Changing an antibody against a Kitasatospora DUF4873 protein

Our target is a DUF4873 domain-containing protein from Kitasatospora: MSSYHGTATVIASGVAISVEADLHAEHPADGLASWRGTIRADPKTSGHADPDTDFWQVPGNRWGKLRLPEGREADFVTTGHAAGALQMEIKGNGSEPF

Our starting antibody Fv, with each chain numbered sequentially, is: VH: QVQLQQSGPELVRPGASVKMSCKASGYTFTSYDMHWVKQRPGQALEWIGMIYPYIGIATLNQKFRGKATLNVDKSSNTAYMQLSSLTSEDSAVYYCARSDYGLDYWGQGTTLTVSS VL: DIQMTQSPASLSASVGETVTITCRASENISIFLTWYQQKQGKSPQLLVYNLDELAEGVPSRFSGSGSGTQFSLKINSLQPEDFGGYFCQHMTVDSSTFGGGTKLEVK

Predicted complex (target, then binder):
């Protein structure tokens, strides 16, 4: 069972956002591999022109790409967040990038 | 009520350029990617690309690089697509569509006819 | 590039029948598979997103399913308004591919 806790980059709609990710993979015996967890961004350190606005708008786009420090990537969809939170839930299908 | 109102039909000659529009209403224009899709008569849908209106960054299908250019005007909530160096293969209906979970609202389509 | 092969290209059925339309991806894809309906002369309309989630206002006689490389749209008890075109789509943050489409015609 793979897991990842650490920094990552979220790429959505041409914007790159630095996040802290807490992810785990699922490899069921009779189903597709998948992975899920949370990403958390600090708007003041996310590295884009308007981090407070851009991060809060990511749920409206509904999917992004997660890039790990060593360069592996995978696509994800958002599955939820709390209003006003700096954290959102994400899910990817297929092999985890960690 | 979300609406995407596209510009009217175009009849143009080969080698010309055309610019068509997609005016959005009923939602926050800058919060959703806008996609463009081509459909020739009786054929499948073909993805041209998308643009994020907040900052104006576009992503194009490789097939349409050099053919299509995507822009937005945030003050008028309008997305634009320009097609250049037109040929008969560009004759099609072109749709704009908003992205959320999938392409959930579509414009009515703009018919482009490229004819000698 | 991921290829989406949709089948059948054309399907005849009667009101009340149950039909299934399939899409096959050239490699394993995510839950980003989407289905659209397009009635003749009209814009496409979203039916199913994220594999099996019905779009707002879509009747429960529609259902999406699949895993790995094989995905299906099922329509139980066809109604007259269900005849028309159907398309699948796979989308990532930087690309998209539509299936070739299925024309569902009244028998």
């Amino acid at each position: 069972m793979s897991s990842y806790h650490g920094t990552a980059t979220v790429i959505a709609s041409g914007v790159a956002i630095s996040v802290e990710a807490d992810l785990h993979a699922e490899h069921p015996a009779d189903g597709l591999a998948s992975w899920r967890g949370t990403i958390r961004a600090d708007p003041k350190t996310s590295g884009h022109a308007d981090p407070d606005t851009d991060f809060w708008q990511v749920p409206g786009n509904r999917w992004g790409k997660l890039r790990l420090p060593e360069g592996r990537e995978a696509d994800f969809v958002t599955t939820g967040h709390a209003a006003g939170a700096l954290q959102m839930e994400i899910k990817g299908n297929g092999s985890e990038p960690f | 009520q979300v609406q995407l109102q596209q510009s009217g039909p175009e009849l143009v000659r080969p080698g010309a350029s055309v610019k068509m529009s997609c005016k959005a209403s009923g939602y926050t224009f800058t919060s959703y990617d806008m996609h463009w899709v081509k459909q020739r008569p009786g054929q499948a849908l073909e993805w041209i690309g998308m643009i994020y209106p907040y900052i104006g960054i576009a992503t194009l299908n490789q097939k349409f690089r050099g053919k299509a250019t995507l822009n937005v005007d945030k003050s008028s909530n309008t997305a634009y697509m320009q097609l250049s160096s037109l040929t008969s293969e560009d004759s099609a209906v072109y749709y704009c569509a908003r992205s959320d979970y999938g392409l959930d609202y579509w414009g009515q389509g703009t018919t482009l006819t490229v004819s000698s | 590039d991921i290829q989406m092969t949709q089948s059948p290209a054309s399907l005849s059925a009667s009101v009340g029948e149950t039909v299934t339309i399939t899409c096959r991806a050239s490699e394993n894809i995510s839950i980003f598979l989407t289905w659209y309906q397009q009635k003749q002369g009209k814009s496409p309309q979203l039916l199913v997103y994220n594999l099996d989630e019905l779009a707002e206002g879509v009747p429960s006689r529609f259902s999406g399913s699949g895993s790995g490389t094989q995905f299906s749209l099922k329509i139980n008890s066809l109604q007259p308004e269900d005849f028309g075109g159907y398309f699948c789509q796979h989308m990532t943050v930087d690309s998209s591919t539509f299936g070739g489409g299925t024309k569902l015609e009244v028998k």

All the structures and binding effects here are predicted by computer, not measured in a laboratory.

We begin with heavy-chain S31F+Y52F+D100E and light-chain D94A. Heavy-chain S31 grazes the target loop around G60, Y52 rests on target S13 and V15, and D100 forms a salt bridge with target R62. Light-chain D94 brushes target K65. The candidate is a poorer predicted binder than the start, our incumbent. It has no reliable modelled pose, though the longer glutamate might fit the salt bridge less well.

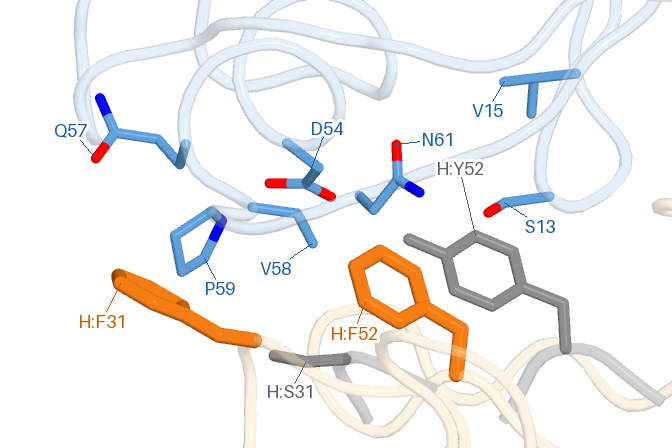
Heavy-chain Y52F+S31F, old side chains gray and new ones orange, with target S13, V15 and Q57 in blue. Each close-up shows one of several predicted models, with close polar atoms joined by dashes; only those that persist from model to model count as bonds in the text.

Next comes heavy-chain D33G+I55V+I57L+Y101R. D33 hydrogen-bonds to target S13, the isoleucines lie along target S13 to V15, and Y101 leans on target R62. This is a far poorer predicted binder. Without a trustworthy pose, we can only suspect the lost hydrogen bond or repulsion between arginines.

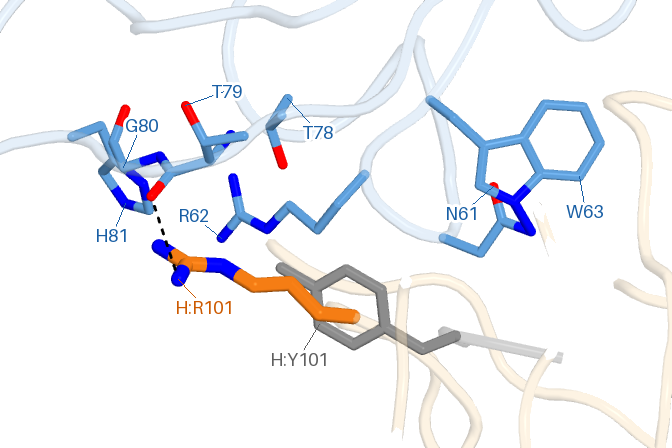
Heavy-chain Y101R with target N61, R62 and W63.

Now take heavy-chain Y54H with light-chain V93E. The tyrosine hydrogen-bonds to target D50 and touches T53 and D54, while the valine sits against target W63, G64 and K65. We get a poorer predicted binder, with no dependable pose. Either change could disturb that packing.

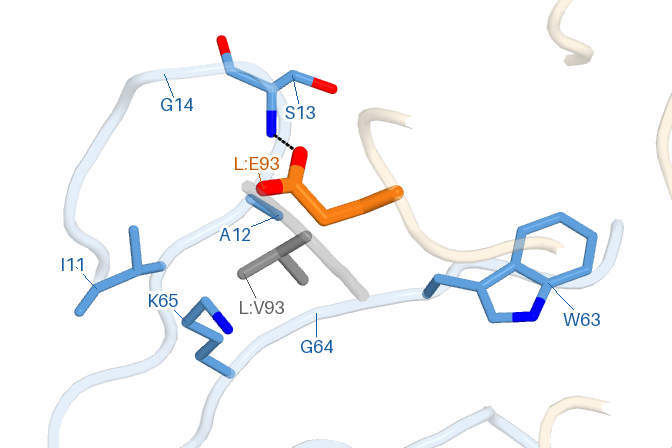
Light-chain V93E with target W63, G64 and K65.

Heavy-chain Y52Q+S99N replaces the ring on target S13 and V15 and a serine skimming target G60 and W63. The result is a poorer predicted binder. Its placement is uncertain, but flexible glutamine may be a weak substitute for a flat ring.

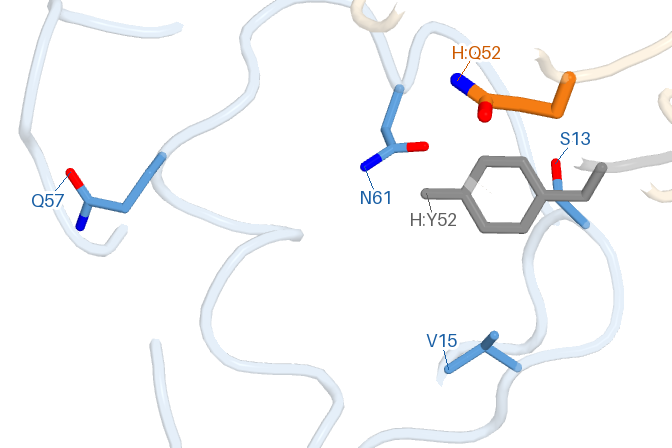
Heavy-chain Y52Q with target S13, V15 and Q57.

Consider heavy-chain Y32L+D100Q+G102W with light-chain T92N. Heavy-chain Y32 covers target G60, D100 pairs with target R62, and G102 grazes target W63, to which light-chain T92 makes a backbone hydrogen bond. It is a poorer predicted binder, lacking a clear pose. Neutralizing the partner of target R62 is one plausible cost.

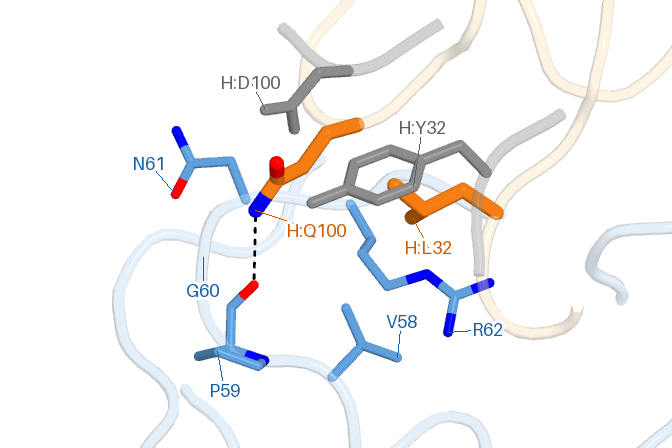
Heavy-chain D100Q+Y32L with target G60 and R62.

Heavy-chain Y32S+Y52F+D100G comes with light-chain S30L. The old residues meet, in order, target G60, S13 and V15, R62, and N93. Here we have a poorer predicted binder. No firm pose emerges, but leaving target R62 without an acidic partner may contribute.

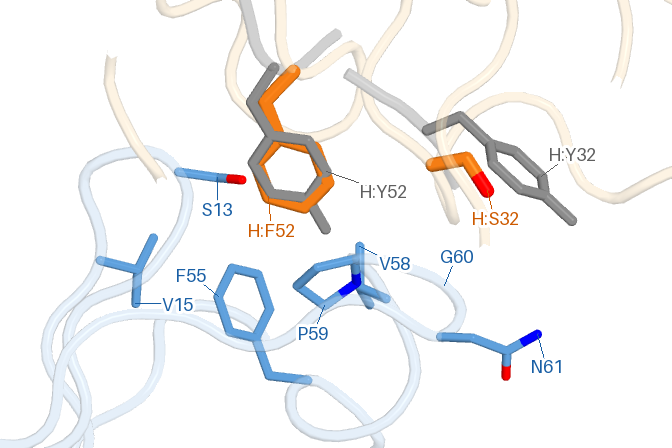
Heavy-chain Y52F+Y32S with target S13, V15 and G60.

We turn to heavy-chain Y54F with light-chain I31D+V93W+D94N. The tyrosine hydrogen-bonds to target D50, the isoleucine nestles against target V77, K91 and N93, and the valine and aspartate lie by target K65. This combination is a poorer predicted binder. Its contacts are unresolved, though burying a charge against target V77 could be costly.

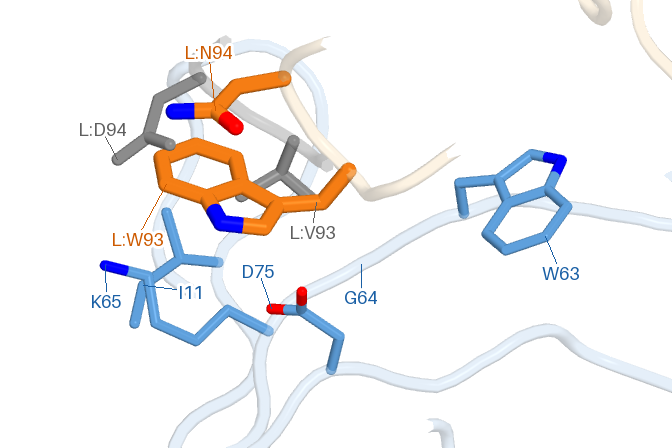
Light-chain V93W+D94N with target W63, K65 and D75.

What about heavy-chain I57L with light-chain N50R? The isoleucine lies on target G14, and the asparagine just reaches target V77. The pair makes a far poorer predicted binder, with no convincing pose. Such modest contacts do not explain so large a loss.

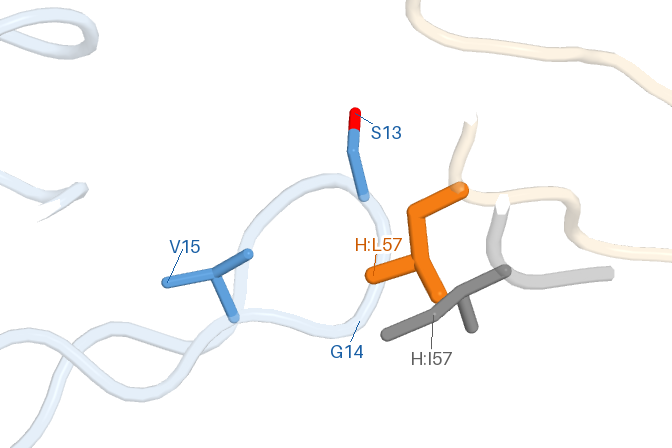
Heavy-chain I57L with target S13, G14 and V15.

Next, heavy-chain I55L joins light-chain S30E. The isoleucine grazes target S13 and V15, and the serine rests on target N93. This is a better predicted binder and becomes the incumbent. Light-chain E30 now meets target L32, while heavy-chain L55 only brushes target V15. Light-chain F32 also gains target N93, and light-chain V93 gains target A12. Broader light-chain packing may be the reason, although neither change is tested alone.

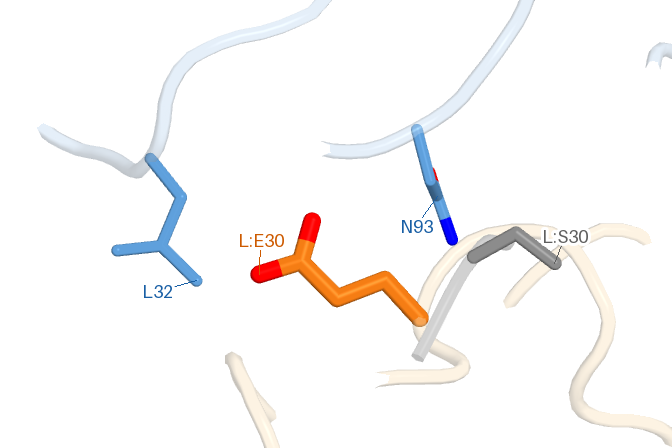
Light-chain S30E with target L32 and N93.

On that background we try heavy-chain Y52I+S99Y with light-chain E30D+D94S. Heavy-chain Y52 contacts target S13, and S99 skims target G60 and W63. Light-chain E30 meets target L32, and D94 brushes target K65. Out comes a far poorer predicted binder, its pose unsettled. A lost ring, crowding by the new tyrosine or a shortened acid could each matter.

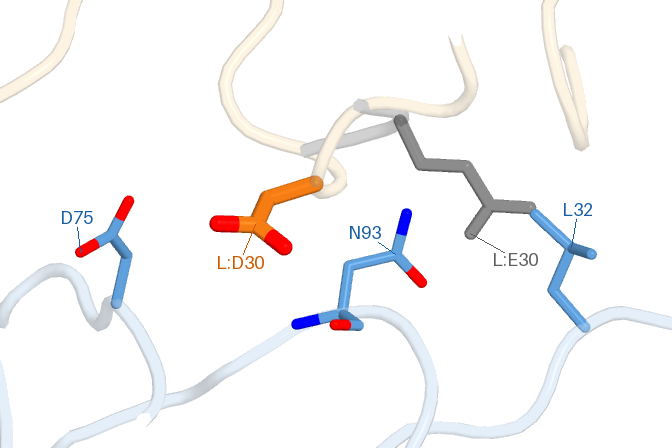
Light-chain E30D with target L32, D75 and N93.

Heavy-chain Y101D with light-chain I31L alters the ring on target R62 and the isoleucine against target V77, K91 and N93. The candidate is a poorer predicted binder. Yet the aspartate forms a salt bridge with target R62, the leucine keeps the same neighbours, and light-chain F32 gains target W63. These contacts do not explain the loss, though adjacent heavy-chain D100 and D101 might repel each other.

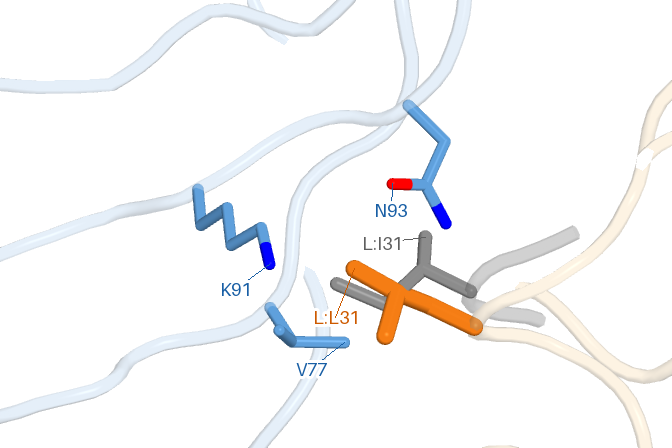
Light-chain I31L with target V77, K91 and N93.

Now take heavy-chain S31K+D100G+Y101D with light-chain V93A. The serine grazes target Q57, V58 and G60, the aspartate and tyrosine both engage target R62, and the valine touches target A12 and W63 to K65. We obtain a better predicted binder, our new incumbent. Heavy-chain K31 rests on target P59, and D101 takes over the salt bridge while G100 makes only glancing contact. Light-chain A93 retains target W63 and G64. Perhaps a single acid beside a flexible glycine suits target R62 better than adjacent acids, but the other changes may share the credit.

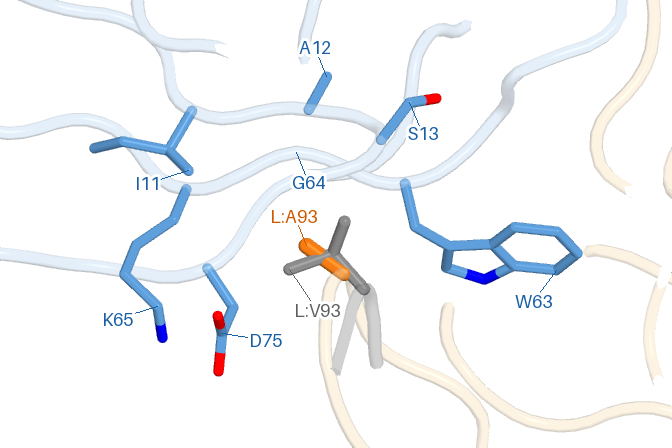
Light-chain V93A with target A12, W63, G64 and K65.

Heavy-chain K31S+Y52H comes next, with light-chain I31L+S95R. The lysine touches target P59, the tyrosine target S13, V15 and V58, and the isoleucine target V77 and K91. Light-chain S95 has no steady partner. This set gives a better predicted binder and is carried forward as the incumbent. Heavy-chain S31 keeps target P59 and hydrogen-bonds to target G60, backbone to backbone. Heavy-chain H52 hydrogen-bonds to target Q57, while heavy-chain M50 and P53 settle against target S13 and V58, respectively. Light-chain L31 adds target N93, although light-chain I29 loses its backbone hydrogen bond there. Light-chain R95 forms a salt bridge with target D75, close to the like charge of target K65. The smaller, polar histidine ring may let the heavy chain fit more closely, but its effect is not isolated.

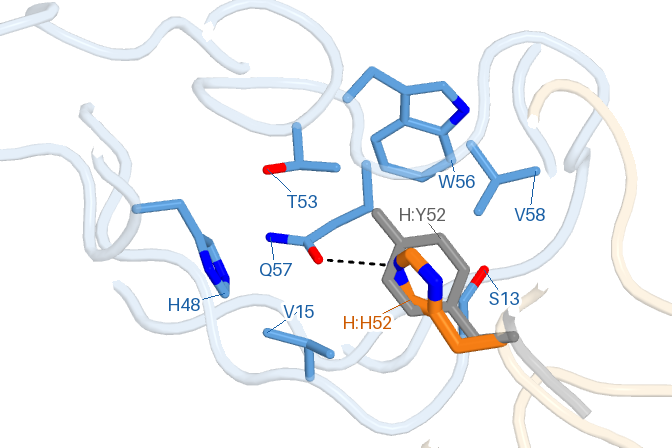
Heavy-chain Y52H with target S13, Q57 and V58.

Consider heavy-chain G100Q+D101Y with light-chain L31G+M91G. The heavy-chain pair faces target R62, the leucine covers target V77, K91 and N93, and the methionine holds target W63 through packing and a backbone hydrogen bond. A far poorer predicted binder results, with no reliable pose. Removing the salt bridge and two hydrophobic side chains probably undermines both chains' contributions.

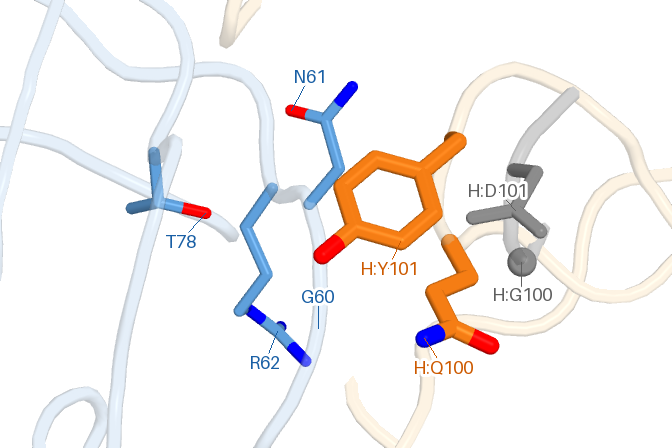
Heavy-chain D101Y+G100Q with target G60, N61 and R62.

We move to heavy-chain P53L+T59V+G100F with light-chain L31N. The proline sits on target V58, the threonine brushes target G14, the glycine skims target G60, R62 and W63, and the leucine lies against target V77, K91 and N93. This is a far poorer predicted binder. Its pose is uncertain, but phenylalanine may crowd the loop, and polar asparagine may suit target V77 badly.

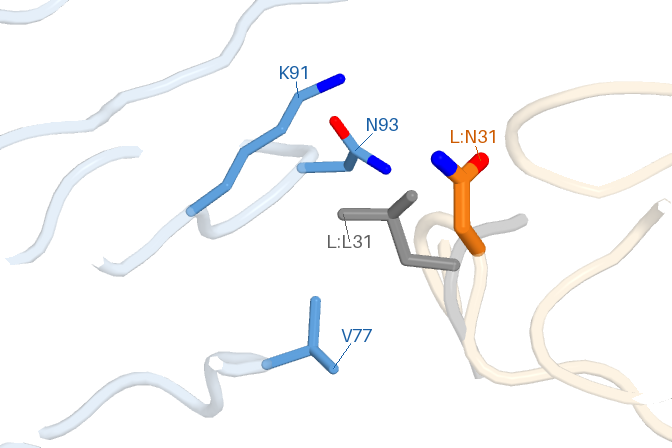
Light-chain L31N with target V77, K91 and N93.

Heavy-chain L55R with light-chain M91V replaces a leucine grazing target V15 and Q57 and the methionine on target W63. Together they make a poorer predicted binder. The arginine lies against target V15, and the valine still touches target W63, but without the backbone hydrogen bond. Heavy-chain M50 loses target S13, and heavy-chain H52 loses target Q57 and V58, suggesting a shift that spreads beyond the changed residues.

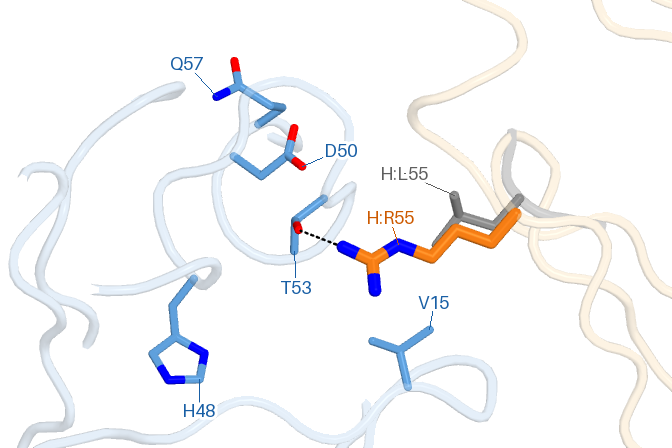
Heavy-chain L55R with target V15 and Q57.

Light-chain T92A+R95S changes the threonine resting on target D75 and the arginine paired with that same acid. The candidate is a comparable predicted binder, so the incumbent stays. The new alanine only grazes target W63 and D75, the serine has no steady contact, and light-chain A93 gains target K65. Losing the salt bridge may be offset by relieving repulsion from that lysine.

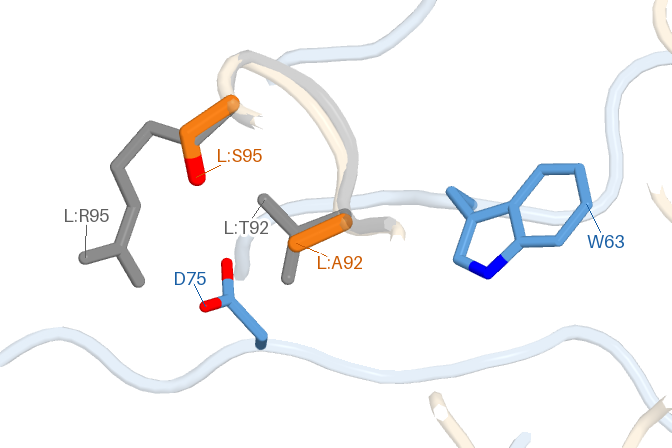
Light-chain T92A+R95S with target W63 and D75.

The best design therefore carries heavy-chain Y52H+I55L+D100G+Y101D and light-chain S30E+I31L+V93A+S95R. It is a far better predicted binder than the start, with a confidently modelled interface.

Its sequence is: VH: QVQLQQSGPELVRPGASVKMSCKASGYTFTSYDMHWVKQRPGQALEWIGMIHPYLGIATLNQKFRGKATLNVDKSSNTAYMQLSSLTSEDSAVYYCARSGDGLDYWGQGTTLTVSS VL: DIQMTQSPASLSASVGETVTITCRASENIELFLTWYQQKQGKSPQLLVYNLDELAEGVPSRFSGSGSGTQFSLKINSLQPEDFGGYFCQHMTADRSTFGGGTKLEVK

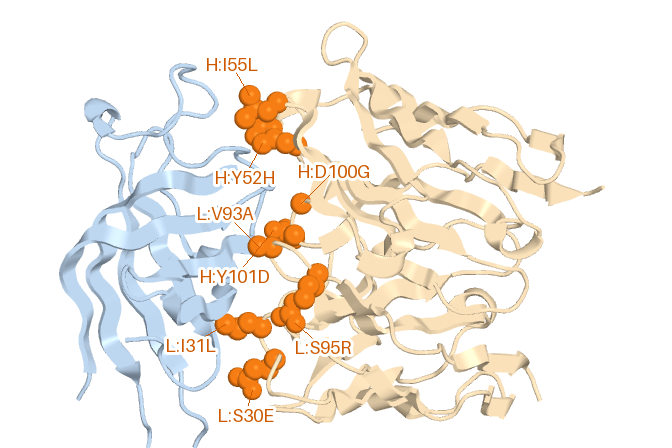
The whole final complex, target pale blue and binder pale orange, with side chains that differ from the start as orange spheres.

So what does this target want? Since the changes come in groups, our answers are inferences. The predictions favor a single aspartate facing target R62, best seen as heavy-chain D101 beside a small G100. They favor a compact polar ring at heavy-chain 52, reaching target S13, Q57 and V58. Around it, the best design keeps heavy-chain D33 hydrogen-bonded to target S13, I57 against target G14, and S31 and Y32 against target P59 and G60.

On the light chain, the predictions favor hydrophobic packing: leucine or isoleucine at 31 against target V77, aromatic F32 across target D75 to V77, and M91 with a small residue at 93 against target W63. The salt bridge from light-chain R95 appears dispensable. The predictions disfavor candidates that leave target R62 without an acid or confront it with another arginine, put bulk at heavy-chain 100, make light-chain 31 polar or tiny, or shorten light-chain M91.